# Reshaping an antibody Fv against translation initiation factor 5A

The target was translation initiation factor 5A from Methanococcus aeolicus.

Target sequence: MPGTKPVELGSLKVGQYIVIDEVPCRIVDMTKSKPGKHGGAKIRLTAMGLFENVKKEHVGPTSSRADVPLIDKRKGQVLSIMGDLVQIMDLETFDTLEIPMPEDVEEIDSGMEVEYFEAVGRYKITRVISK

Starting Fv, with VH and VL each numbered sequentially: VH: QVQLVQSGAEVKKPGASVKVSCKGSGYTYKSYRMHWVRQAPGQRLEWIGEINPITGTAKYNQKFKGRVTLTVDISASTAYMELSSLRSEDTAVYYCARIAAPKKPGLDIWGQGTLVTVSS VL: DVVMTQSPLSLPVTPGEPASISCRSSQSLLIPLGINLLNWYLQKPGQSPQLLIYGASNRASGVPDRFSGSGSGTDFTLKISRVEAEDVGVYYCMQRLQGTWTFGQGTKVEIK

Backbone model:
């Protein structure tokens, strides 16, 4: 999957990222257990979608493969508000982007500086840096 | 010295694929997106796409989506453009080009170009 | 896509003469911060393109001051105050609004 790298499931911790069912997520809960005398250690984790408001669960051996999204954190300036989309300009490249209005961020308006990220070819505004 | 060096010329038959490499040197590779542009004989420059070296994800000119794949090998500071299902109209010089220094947007460093010839 | 239209497409000049190239876009390239998302490139015979102007009017590093860019919105001009023999080649304007970049047809400047 483009925009991801493989890791061992057992190397992940709460607050890190994982792709579950092609959905990039942030891990919010994680438990290790060793079932039975002959079973290998297993991990049960709960994660929240980075872009979707969804909860994902995953269970697997600590040695199993997991994919993690590569994250590019960037800064932009808001150019305009276009209904449910925010037009921003990246402050390093001056590329313009149309990104969904975030539900969990302070009211965003033209001229504000925001932090956003790219992962797996998708974008999300995460906070207002300055008004 | 900031430099982009591309792989050599290629001759292909219709229906084949080509993969052009572009090695960067003299700069912090991750800090600059890589673009690909082509020029058919006697035609205008045509933007193919860009790749983000941090995420390995690309944006494509819609004209080429489905036939072009951009990739990057960060450890080798090398970008690749693969074009499949080649047609005679894909005969062109293919360039890689880097964005200028931050806050000065433009393609300021270009590779030498790779001629790809598609003929029966 | 934003369509970029250059005129003239062929521009024969005498060394020492001024030259002027027009570029028009099908959409405004001016964003609210007063920035025009338009660049100019020169491709000399047998060479890769080179950046001349970014942001409609800013010369790239190493570009002689005889080159100047002007204009805003949909109408842009590149001027060479006094053409030299080394200035021959094809000049392209390019827009960078939105995620798809497009070039003009090119203007071939040649010595007559």
């Amino acid at each position: 999957m483009p925009g991801t790298k493989p890791v061992e499931l057992g190397s992940l911790k709460v607050g890190q990222y994982i792709v579950i069912d092609e959905v990039p997520c942030r891990i919010v809960d994680m438990t290790k257990s060793k079932p039975g005398k002959h079973g290998g250690a297993k991990i049960r984790l709960t994660a929240m979608g980075l872009f979707e408001n969804v909860k994902k669960e995953h269970v697997g051996p600590t040695s199993s493969r997991a994919d993690v999204p590569l994250i590019d954190k960037r800064k932009g300036q808001v150019l305009s508000i276009m209904g449910d989309l925010v037009q921003i300009m990246d402050l390093e490249t001056f590329d313009t982007l149309e990104i969904p209005m975030p539900e969990d961020v302070e009211e965003i308006d033209s001229g504000m500086e925001v932090e956003y990220f790219e992962a797996v070819g998708r974008y999300k505004i995460t906070r207002v840096i300055s008004k | 010295q900031v430099q982009l060096v591309q792989s050599g010329a290629e001759v292909k038959k219709p229906g084949a694929s080509v993969k052009v490499s572009c090695k960067g040197s003299g700069y912090t590779y991750k800090s600059y997106r890589m673009h690909w542009v082509r020029q058919a004989p006697g035609q205008r420059l045509e933007w193919i796409g860009e790749i983000n070296p941090i995420t390995g994800t690309a944006k494509y000119n819609q004209k080429f989506k489905g036939r072009v794949t951009l990739t990057v090998d960060i450890s080798a500071s090398t970008a690749y453009m693969e074009l499949s299902s080649l047609r005679s109209e894909d005969t062109a010089v293919y360039y890689c080009a880097r964005i200028a220094a931050p806050k000065k947007p433009g393609l300021d460093i270009w590779g030498q170009g790779t001629l790809v010839t598609v003929s029966s | 896509d934003v369509v970029m239209t250059q005129s003239p497409l062929s521009l024969p000049v005498t060394p020492g003469e001024p030259a002027s190239i027009s570029c028009r876009s099908s959409q405004s390239l001016l964003i609210p911060l007063g920035i025009n998302l338009l660049n100019w490139y020169l491709q000399k015979p047998g060479q890769s393109p080179q950046l001349l102007i970014y942001g409609a009017s800013n010369r790239a590093s190493g570009v002689p001051d005889r080159f100047s860019g002007s204009g805003s919105g949909t109408d842009f001009t590149l001027k060479i105050s006094r053409v030299e023999a080394e200035d021959v080649g094809v000049y392209y304007c390019m827009q960078r609004l939105q995620g798809t970049w497009t070039f003009g047809q090119g203007t071939k400047v040649e010595i007559k």

All structures and binding outcomes here were predicted by computation, and none was measured.

## VH CDR3 and the target's Glu92 loop

The first mutant had tyrosine in place of VH Pro102 and glycine in place of VH Lys103. Predicted affinity improved, and it became the incumbent, the design on which further swaps were made.

Tyr102, like the proline, only grazed target Glu92. Gly103 gave up the lysine's packing against target Phe94 but formed a backbone-to-backbone hydrogen bond with Glu92, while VH Pro105 gained contact with target Thr93. Glycine may have let the main chains approach each other, although the two swaps were not tested separately.

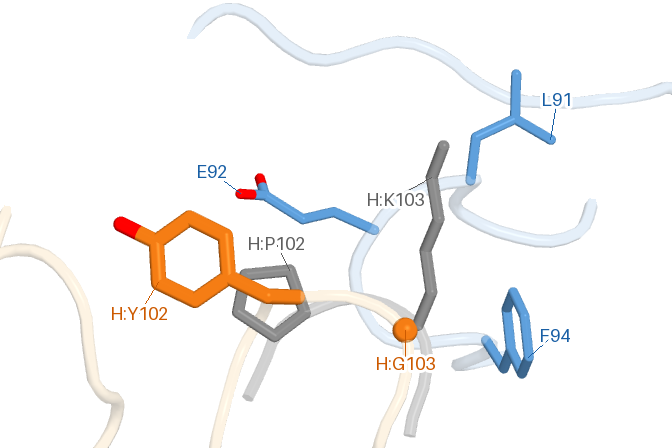
Glycine in place of VH Lys103 and tyrosine in place of VH Pro102, with old side chains gray, new ones orange, and target Leu91, Glu92 and Phe94 blue. Throughout, dashed lines are the polar contacts of just the one model drawn; some don't hold up in repeat predictions, and the text doesn't count them.

## VH CDR2 and the surrounding loops

With tyrosine in place of VH Gly56, lysine in place of VH Gly103 and histidine in place of VL Ile31, affinity was estimated to be far lower than the incumbent's.

Gly56 had made no steady contact, Gly103 had supplied the new backbone bond, and Ile31 had rested against target Met89 and Thr96. The mutant could not be placed reliably on the target, so the cause remained unclear.

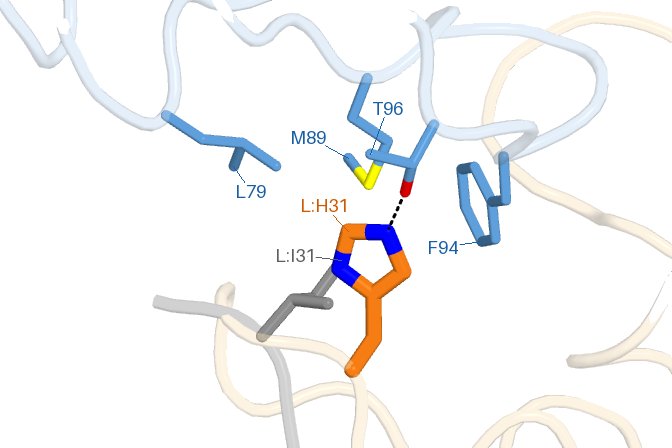
Histidine in place of VL Ile31, with target Leu79, Met89, Phe94 and Thr96.

For the mutant with valine in place of VH Ile54 and phenylalanine in place of VL Trp101, the computed strength of binding shrank sharply.

Ile54 had leaned on target Asp72, and Trp101 had just reached target Asp95. Both replacements were smaller and still hydrophobic, yet no dependable binding arrangement emerged. The old contacts did not explain so large a loss.

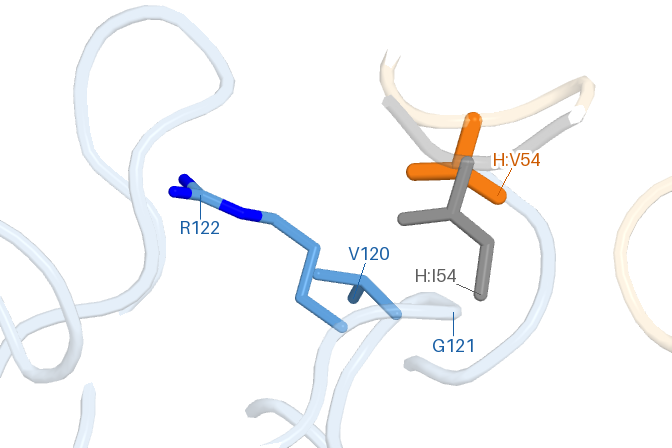
Valine in place of VH Ile54, with the old binder overlaid on the new pose and target Val120, Gly121 and Arg122 drawn.

Against the incumbent, methionine in place of VH Asn52, arginine in place of VH Thr55 and tryptophan in place of VL Leu37 were predicted to lose heavily on binding.

Asn52 had hydrogen-bonded to target Asp72 and Glu118, Thr55 had packed against Glu118, and Leu37 had brushed target Phe94. Methionine cannot reproduce an amide's hydrogen bonds, and all three swaps added bulk. Either could have mattered, but the modelled complex was too uncertain to tell.

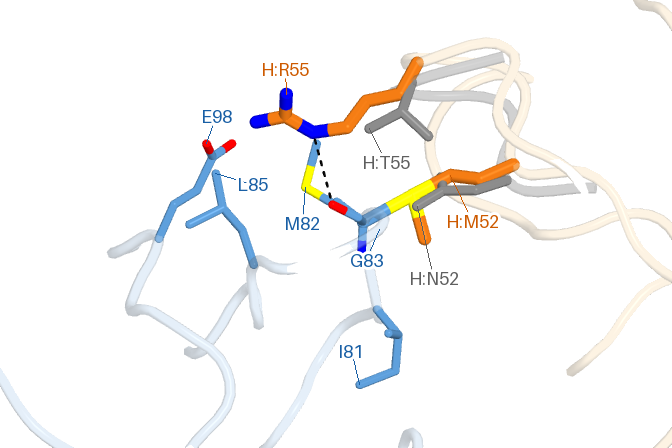
Arginine in place of VH Thr55 and methionine in place of VH Asn52, with the old binder overlaid on the new pose and target Ile81, Met82, Gly83, Leu85 and Glu98 drawn.

Next came aspartate in place of VH Ser31, valine in place of VH Ile54 and glycine in place of VH Ala101. Predicted affinity improved, and all three swaps were carried forward.

Val54 kept the packing against target Asp72, which VH Thr55 now shared. Position 31 still had no steady partner, and position 101 still only skimmed target Glu92. These small changes did not reveal which swap helped, but valine at 54, earlier part of a losing pair, was acceptable in this company.

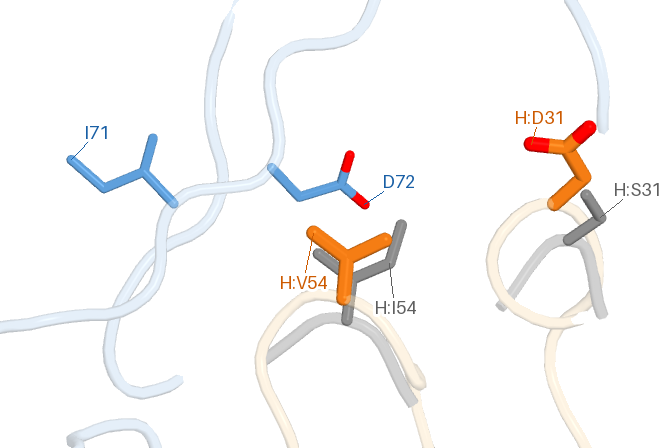
Valine in place of VH Ile54 and aspartate in place of VH Ser31, with target Ile71 and Asp72.

## Around target Glu118 and Asp95

The affinity of a mutant with lysine in place of VH Thr57 and serine in place of VL Arg96 was estimated to be lower than the incumbent's.

Thr57 had hydrogen-bonded to target Glu118 and touched target Val120. Lysine made a salt bridge to Glu118 instead, but the Fv shifted and VH Asn52 and Thr55 lost their hold on that residue. Serine kept neither Arg96's bond to the backbone of target Thr93 nor its salt bridge with target Asp95. The new charge pairing apparently did not repay these losses.

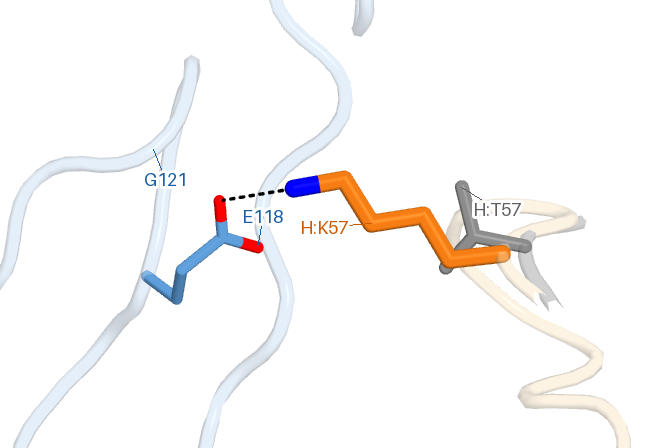
Lysine in place of VH Thr57, with the old binder overlaid on the new pose and target Glu118 and Gly121 drawn.

With lysine in place of both VH Thr55 and VL Arg96, the modelled strength of binding fell steeply.

Threonine had packed against target Asp72 and Glu118. Lys55 kept the former contact, formed a salt bridge with the latter and bonded to the backbone of target Leu70. Lys96 bonded to the backbone of target Glu92, abandoning arginine's partners. The Fv moved, and VH Thr57 lost its contacts. Attractive local bonds can evidently accompany a poorer interface overall.

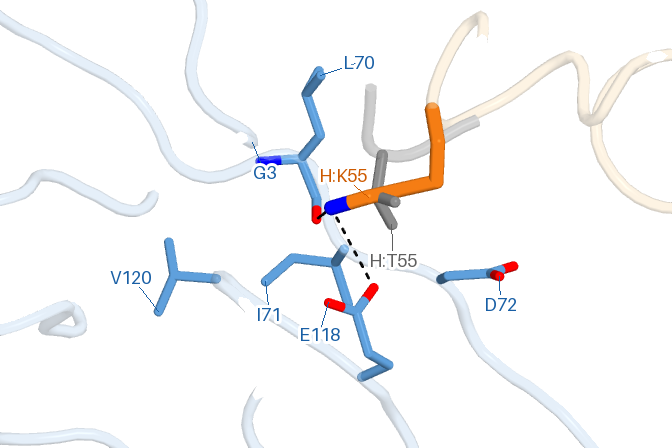
Lysine in place of VH Thr55, with target residues including Leu70, Asp72 and Glu118.

Glutamate in place of both VH Thr57 and VH Gly101, with asparagine in place of VL Gln98, was expected to lose to the incumbent on binding.

Glu57 replaced a hydrogen bond to target Glu118 with a nearby like charge, and repulsion may have encouraged the accompanying shift in pose. Glu101 and Asn98 lost their predecessors' faint contacts and found no steady partners.

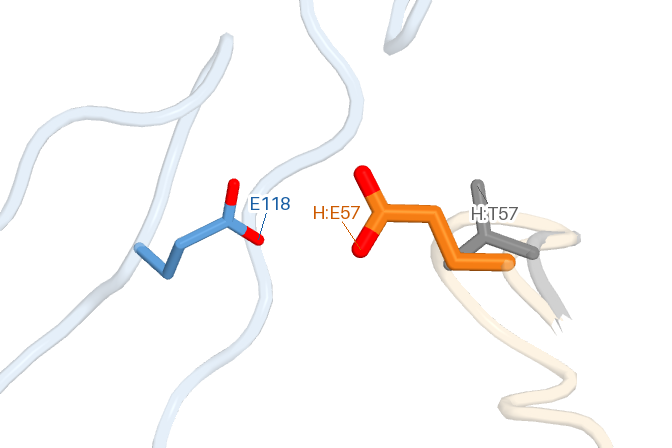
Glutamate in place of VH Thr57, with the old binder overlaid on the new pose and target Glu118 drawn.

## VH CDR1 and the base of VH CDR3

Another mutant carried phenylalanine in place of VH Tyr29 and glycine in place of VH Asp108. Computed affinity improved, making it the incumbent.

Neither position touched the target steadily before or after, yet the Fv settled differently. VH Arg33 gained packing, a salt bridge and a backbone hydrogen bond with target Glu92, while VH Asn52, Thr55 and Thr57 released target Glu118. Removing a hydroxyl and a charge may have altered how the loops sat, an indirect effect that could not be assigned to either swap.

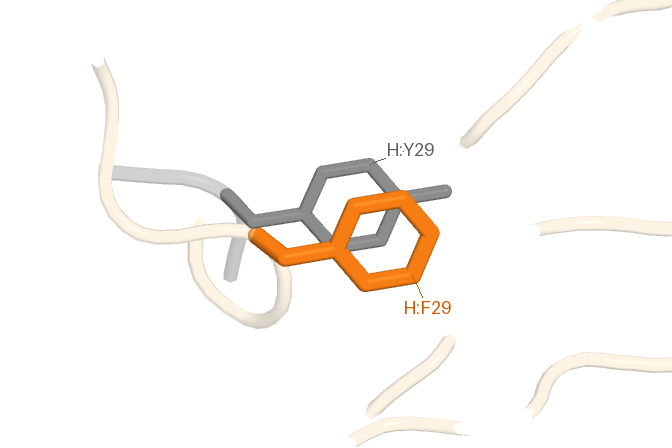
Phenylalanine in place of VH Tyr29, with the old binder overlaid on the new pose and no target residue near enough to draw.

## Along target Met89 to Thr96

With phenylalanine in place of VH Gly103, isoleucine in place of VL Pro32 and asparagine in place of VL Gly99, affinity was estimated to be close to that of the incumbent, which stayed.

Phe103 preserved glycine's backbone bond, by now made to target Leu91, and added packing against target Met89, Leu91 and Phe94. Ile32 met target Leu79 as proline had, and Asn99 made no steady contact. There was thus room for a ring at 103, but losses elsewhere, including the salt bridge from VH Arg33 to target Glu92, may have offset its packing.

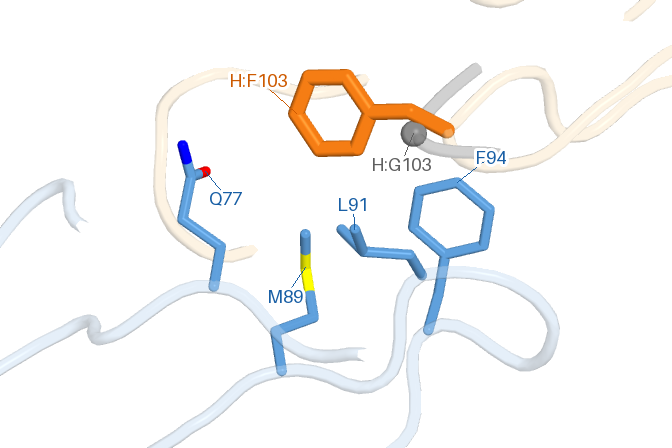
Phenylalanine in place of VH Gly103, with target Gln77, Met89, Leu91 and Phe94.

For proline in place of VH Tyr102, histidine in place of VL Arg96 and asparagine in place of VL Gln98, predicted binding strength shrank greatly.

Tyr102 had come to lie against target Leu91 and Glu92, whereas proline scarcely reached Leu91. His96 retained contact with target Phe94 but lost the bonds to target Thr93 and Asp95, as might be expected of a shorter, mostly neutral side chain. Asn98 lost glutamine's bond to the backbone of target Thr96. Several supports thus disappeared together.

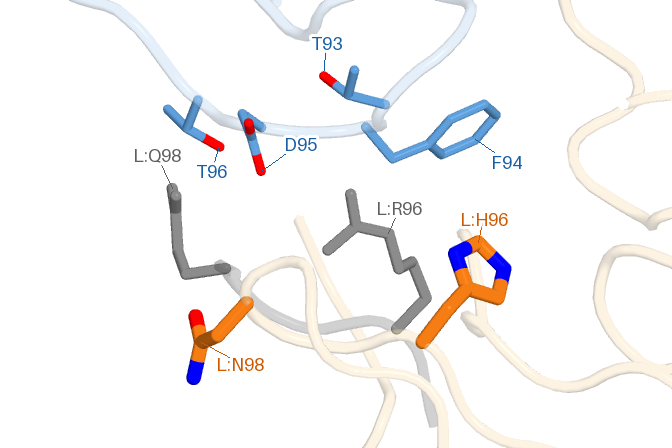
Histidine in place of VL Arg96 and asparagine in place of VL Gln98, with target Thr93, Phe94, Asp95 and Thr96.

Against the incumbent, histidine in place of VH Tyr32, phenylalanine in place of VH Pro105 and proline in place of VL Arg96 lost on predicted binding.

His32 turned a glancing contact with target Glu92 into a hydrogen bond, and Phe105 reached target Met89 as well as Phe94. Pro96 still touched Phe94 but could offer neither a charge nor a hydrogen-bond donor. Losing arginine's polar contacts plausibly outweighed the additions.

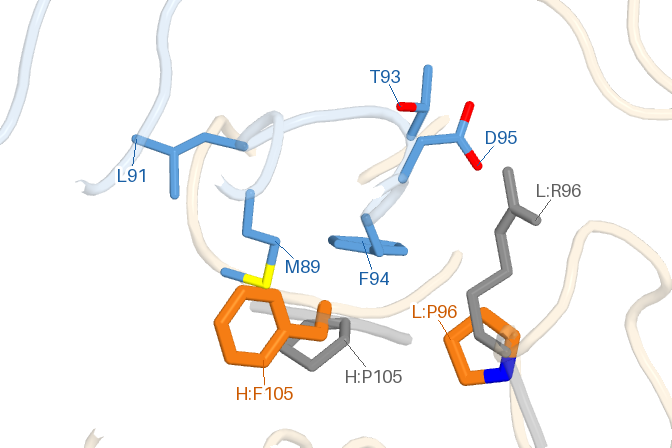
Proline in place of VL Arg96 and phenylalanine in place of VH Pro105, with target Met89, Leu91, Thr93, Phe94 and Asp95.

Arginine in place of both VH Ile99 and VH Tyr102 came with tryptophan in place of VH Lys104. Predicted affinity worsened severely.

Where isoleucine had simply packed against target Glu92, Arg99 added a salt bridge and a backbone bond. However, the pose changed and VH Arg33 lost its own grip on Glu92, suggesting that one arginine had displaced another. Arg102 lacked tyrosine's contact with target Leu91, and Trp104, like the lysine, hardly met the target.

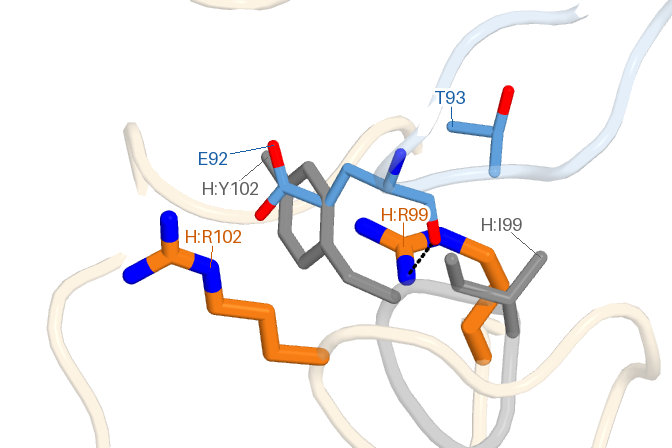
Arginine in place of VH Ile99 and VH Tyr102, with the old binder overlaid on the new pose and target Glu92 and Thr93 drawn.

## VL CDR3 and VL CDR1

A mutant with serine in place of VH Asp31, leucine in place of VH Ala100 and asparagine in place of VL Gln98 had an estimated affinity near the incumbent's and was not kept.

Position 31 remained at the fringe of target Glu92, and position 100 had no steady partner. Asn98, one methylene shorter than glutamine, lost the packing against target Asp95 and the backbone bond to target Thr96. The tie suggested that those contacts were dispensable.

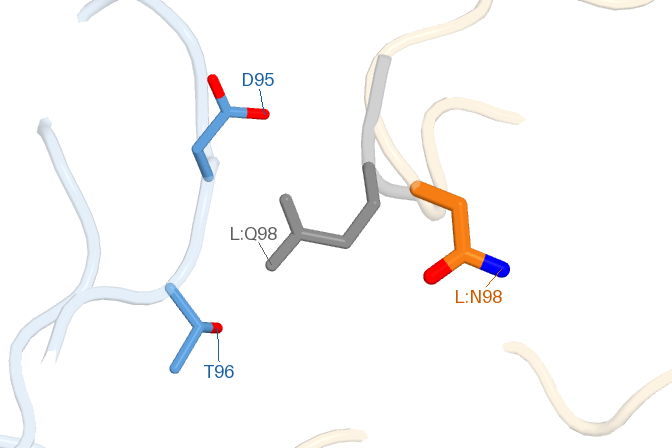
Asparagine in place of VL Gln98, with target Asp95 and Thr96.

With asparagine in place of both VL Gly34 and VL Gln98, and phenylalanine in place of VL Trp101, the modelled strength of binding grew. This mutant became the incumbent.

None of the new residues held the target steadily, and Gln98's contacts were again lost. Elsewhere, VH Tyr102 reached target Lys75, VL Ile31 moved from target Met89 to Phe94, and VL Arg96 exchanged its salt bridge with target Asp95 for a bond to the backbone of target Glu92. The benefit seemed to come through repositioned neighbours, with no single swap identifiable as its source.

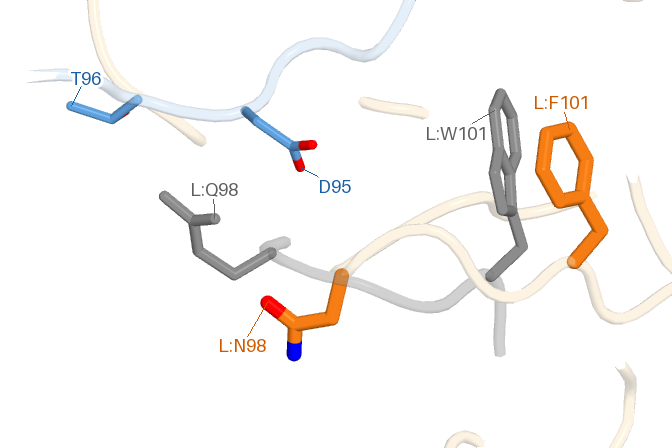
Asparagine in place of VL Gln98 and phenylalanine in place of VL Trp101, with target Asp95 and Thr96.

Serine in place of VL Arg96 and leucine in place of VL Thr100 were predicted to bind less well than this incumbent.

Arginine had bonded to the backbone of target Glu92 and Thr93 while lying against target Thr93 and Phe94. Serine did none of this, and position 100 had no steady contact in either form. The missing arginine was the likelier cause, although the swaps were not separated.

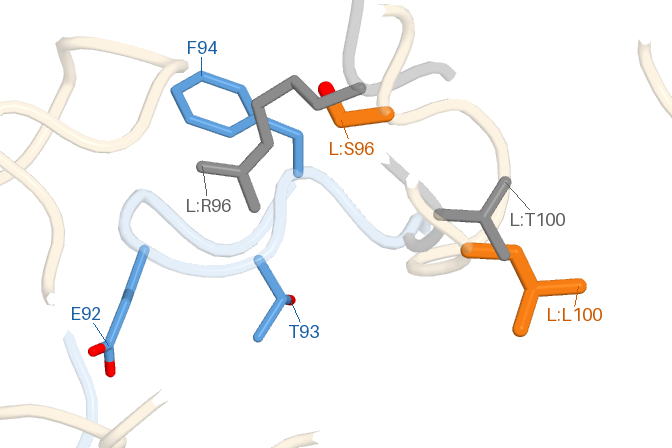
Serine in place of VL Arg96 and leucine in place of VL Thr100, with target Glu92, Thr93 and Phe94.

Isoleucine in place of VH Pro105 was paired with histidine in place of VL Leu33. Computed affinity worsened.

Ile105 kept proline's contact with target Phe94. Leu33 had rested on target Gln77 and Leu79, whereas histidine left Gln77 and hydrogen-bonded to target Ser110 and the backbone of target Val78 and Leu79. Meanwhile, VL Ile31 and Leu37 came away from Phe94. New polar bonds, which must compete with water, may have been poor compensation for that hydrophobic packing.

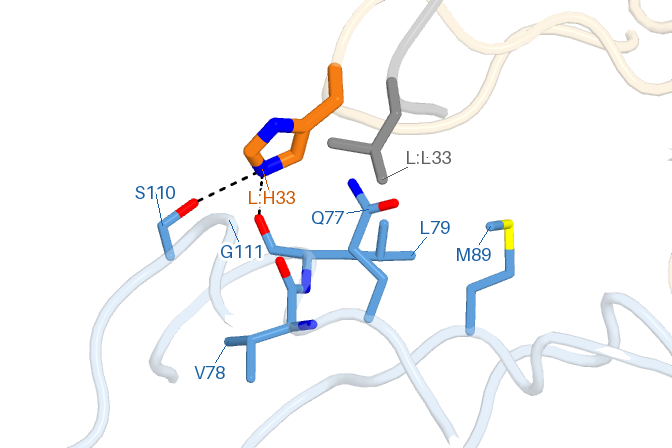
Histidine in place of VL Leu33, with target residues including Gln77, Val78, Leu79 and Ser110.

## The interface as a whole

The best design carried Phe29, Asp31, Val54, Gly101, Tyr102, Gly103 and Gly108 in VH, and Asn34, Asn98 and Phe101 in VL. Its interface was modelled with confidence, and it was predicted to bind far better than the starting Fv.

Its sequence: VH: QVQLVQSGAEVKKPGASVKVSCKGSGYTFKDYRMHWVRQAPGQRLEWIGEINPVTGTAKYNQKFKGRVTLTVDISASTAYMELSSLRSEDTAVYYCARIAGYGKPGLGIWGQGTLVTVSS VL: DVVMTQSPLSLPVTPGEPASISCRSSQSLLIPLNINLLNWYLQKPGQSPQLLIYGASNRASGVPDRFSGSGSGTDFTLKISRVEAEDVGVYYCMQRLNGTFTFGQGTKVEIK

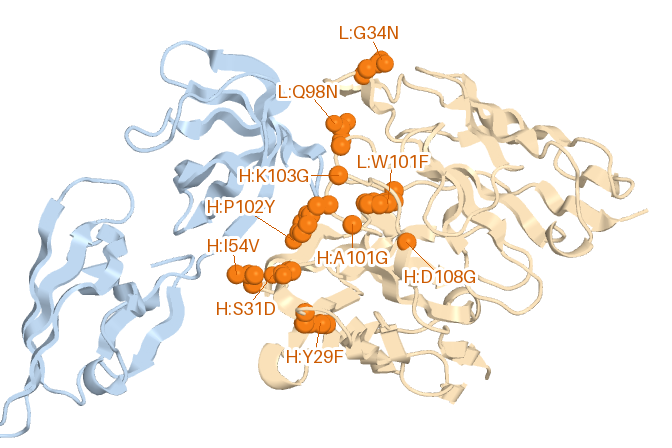
The whole final complex, with the target pale blue, the binder pale orange and side chains that differ from the start as orange spheres.

The predictions favored a binder centred on the target's stretch from Leu91 to Phe94. Arginine at VH 33 paired with target Glu92, while arginine at VL 96 had the reach and donors to bond to the target backbone. Every mutant replacing VL Arg96 or VH Tyr102 fared worse, though always alongside other swaps. Tyrosine at VH 102 supplied broad packing, and VH 103 contributed through its backbone, which either glycine or phenylalanine could do.

Around this centre, the models favored nonpolar side chains: VH Pro105 and VL Ile31 and Leu37 against target Phe94, VL Ile35 against target Met89, and VL Pro32 and Leu33 against target Leu79. Target Asp72 was held by an amide at VH 52 and a compact hydrophobic residue at VH 54.

The predictions disfavored combinations that put charges at VH 55 or 57, crowded more arginines around target Glu92, or traded packing on target Phe94 for polar bonds at the edge. Added salt bridges did not reliably help, and the favored mutants often had smaller side chains at positions with little or no direct contact.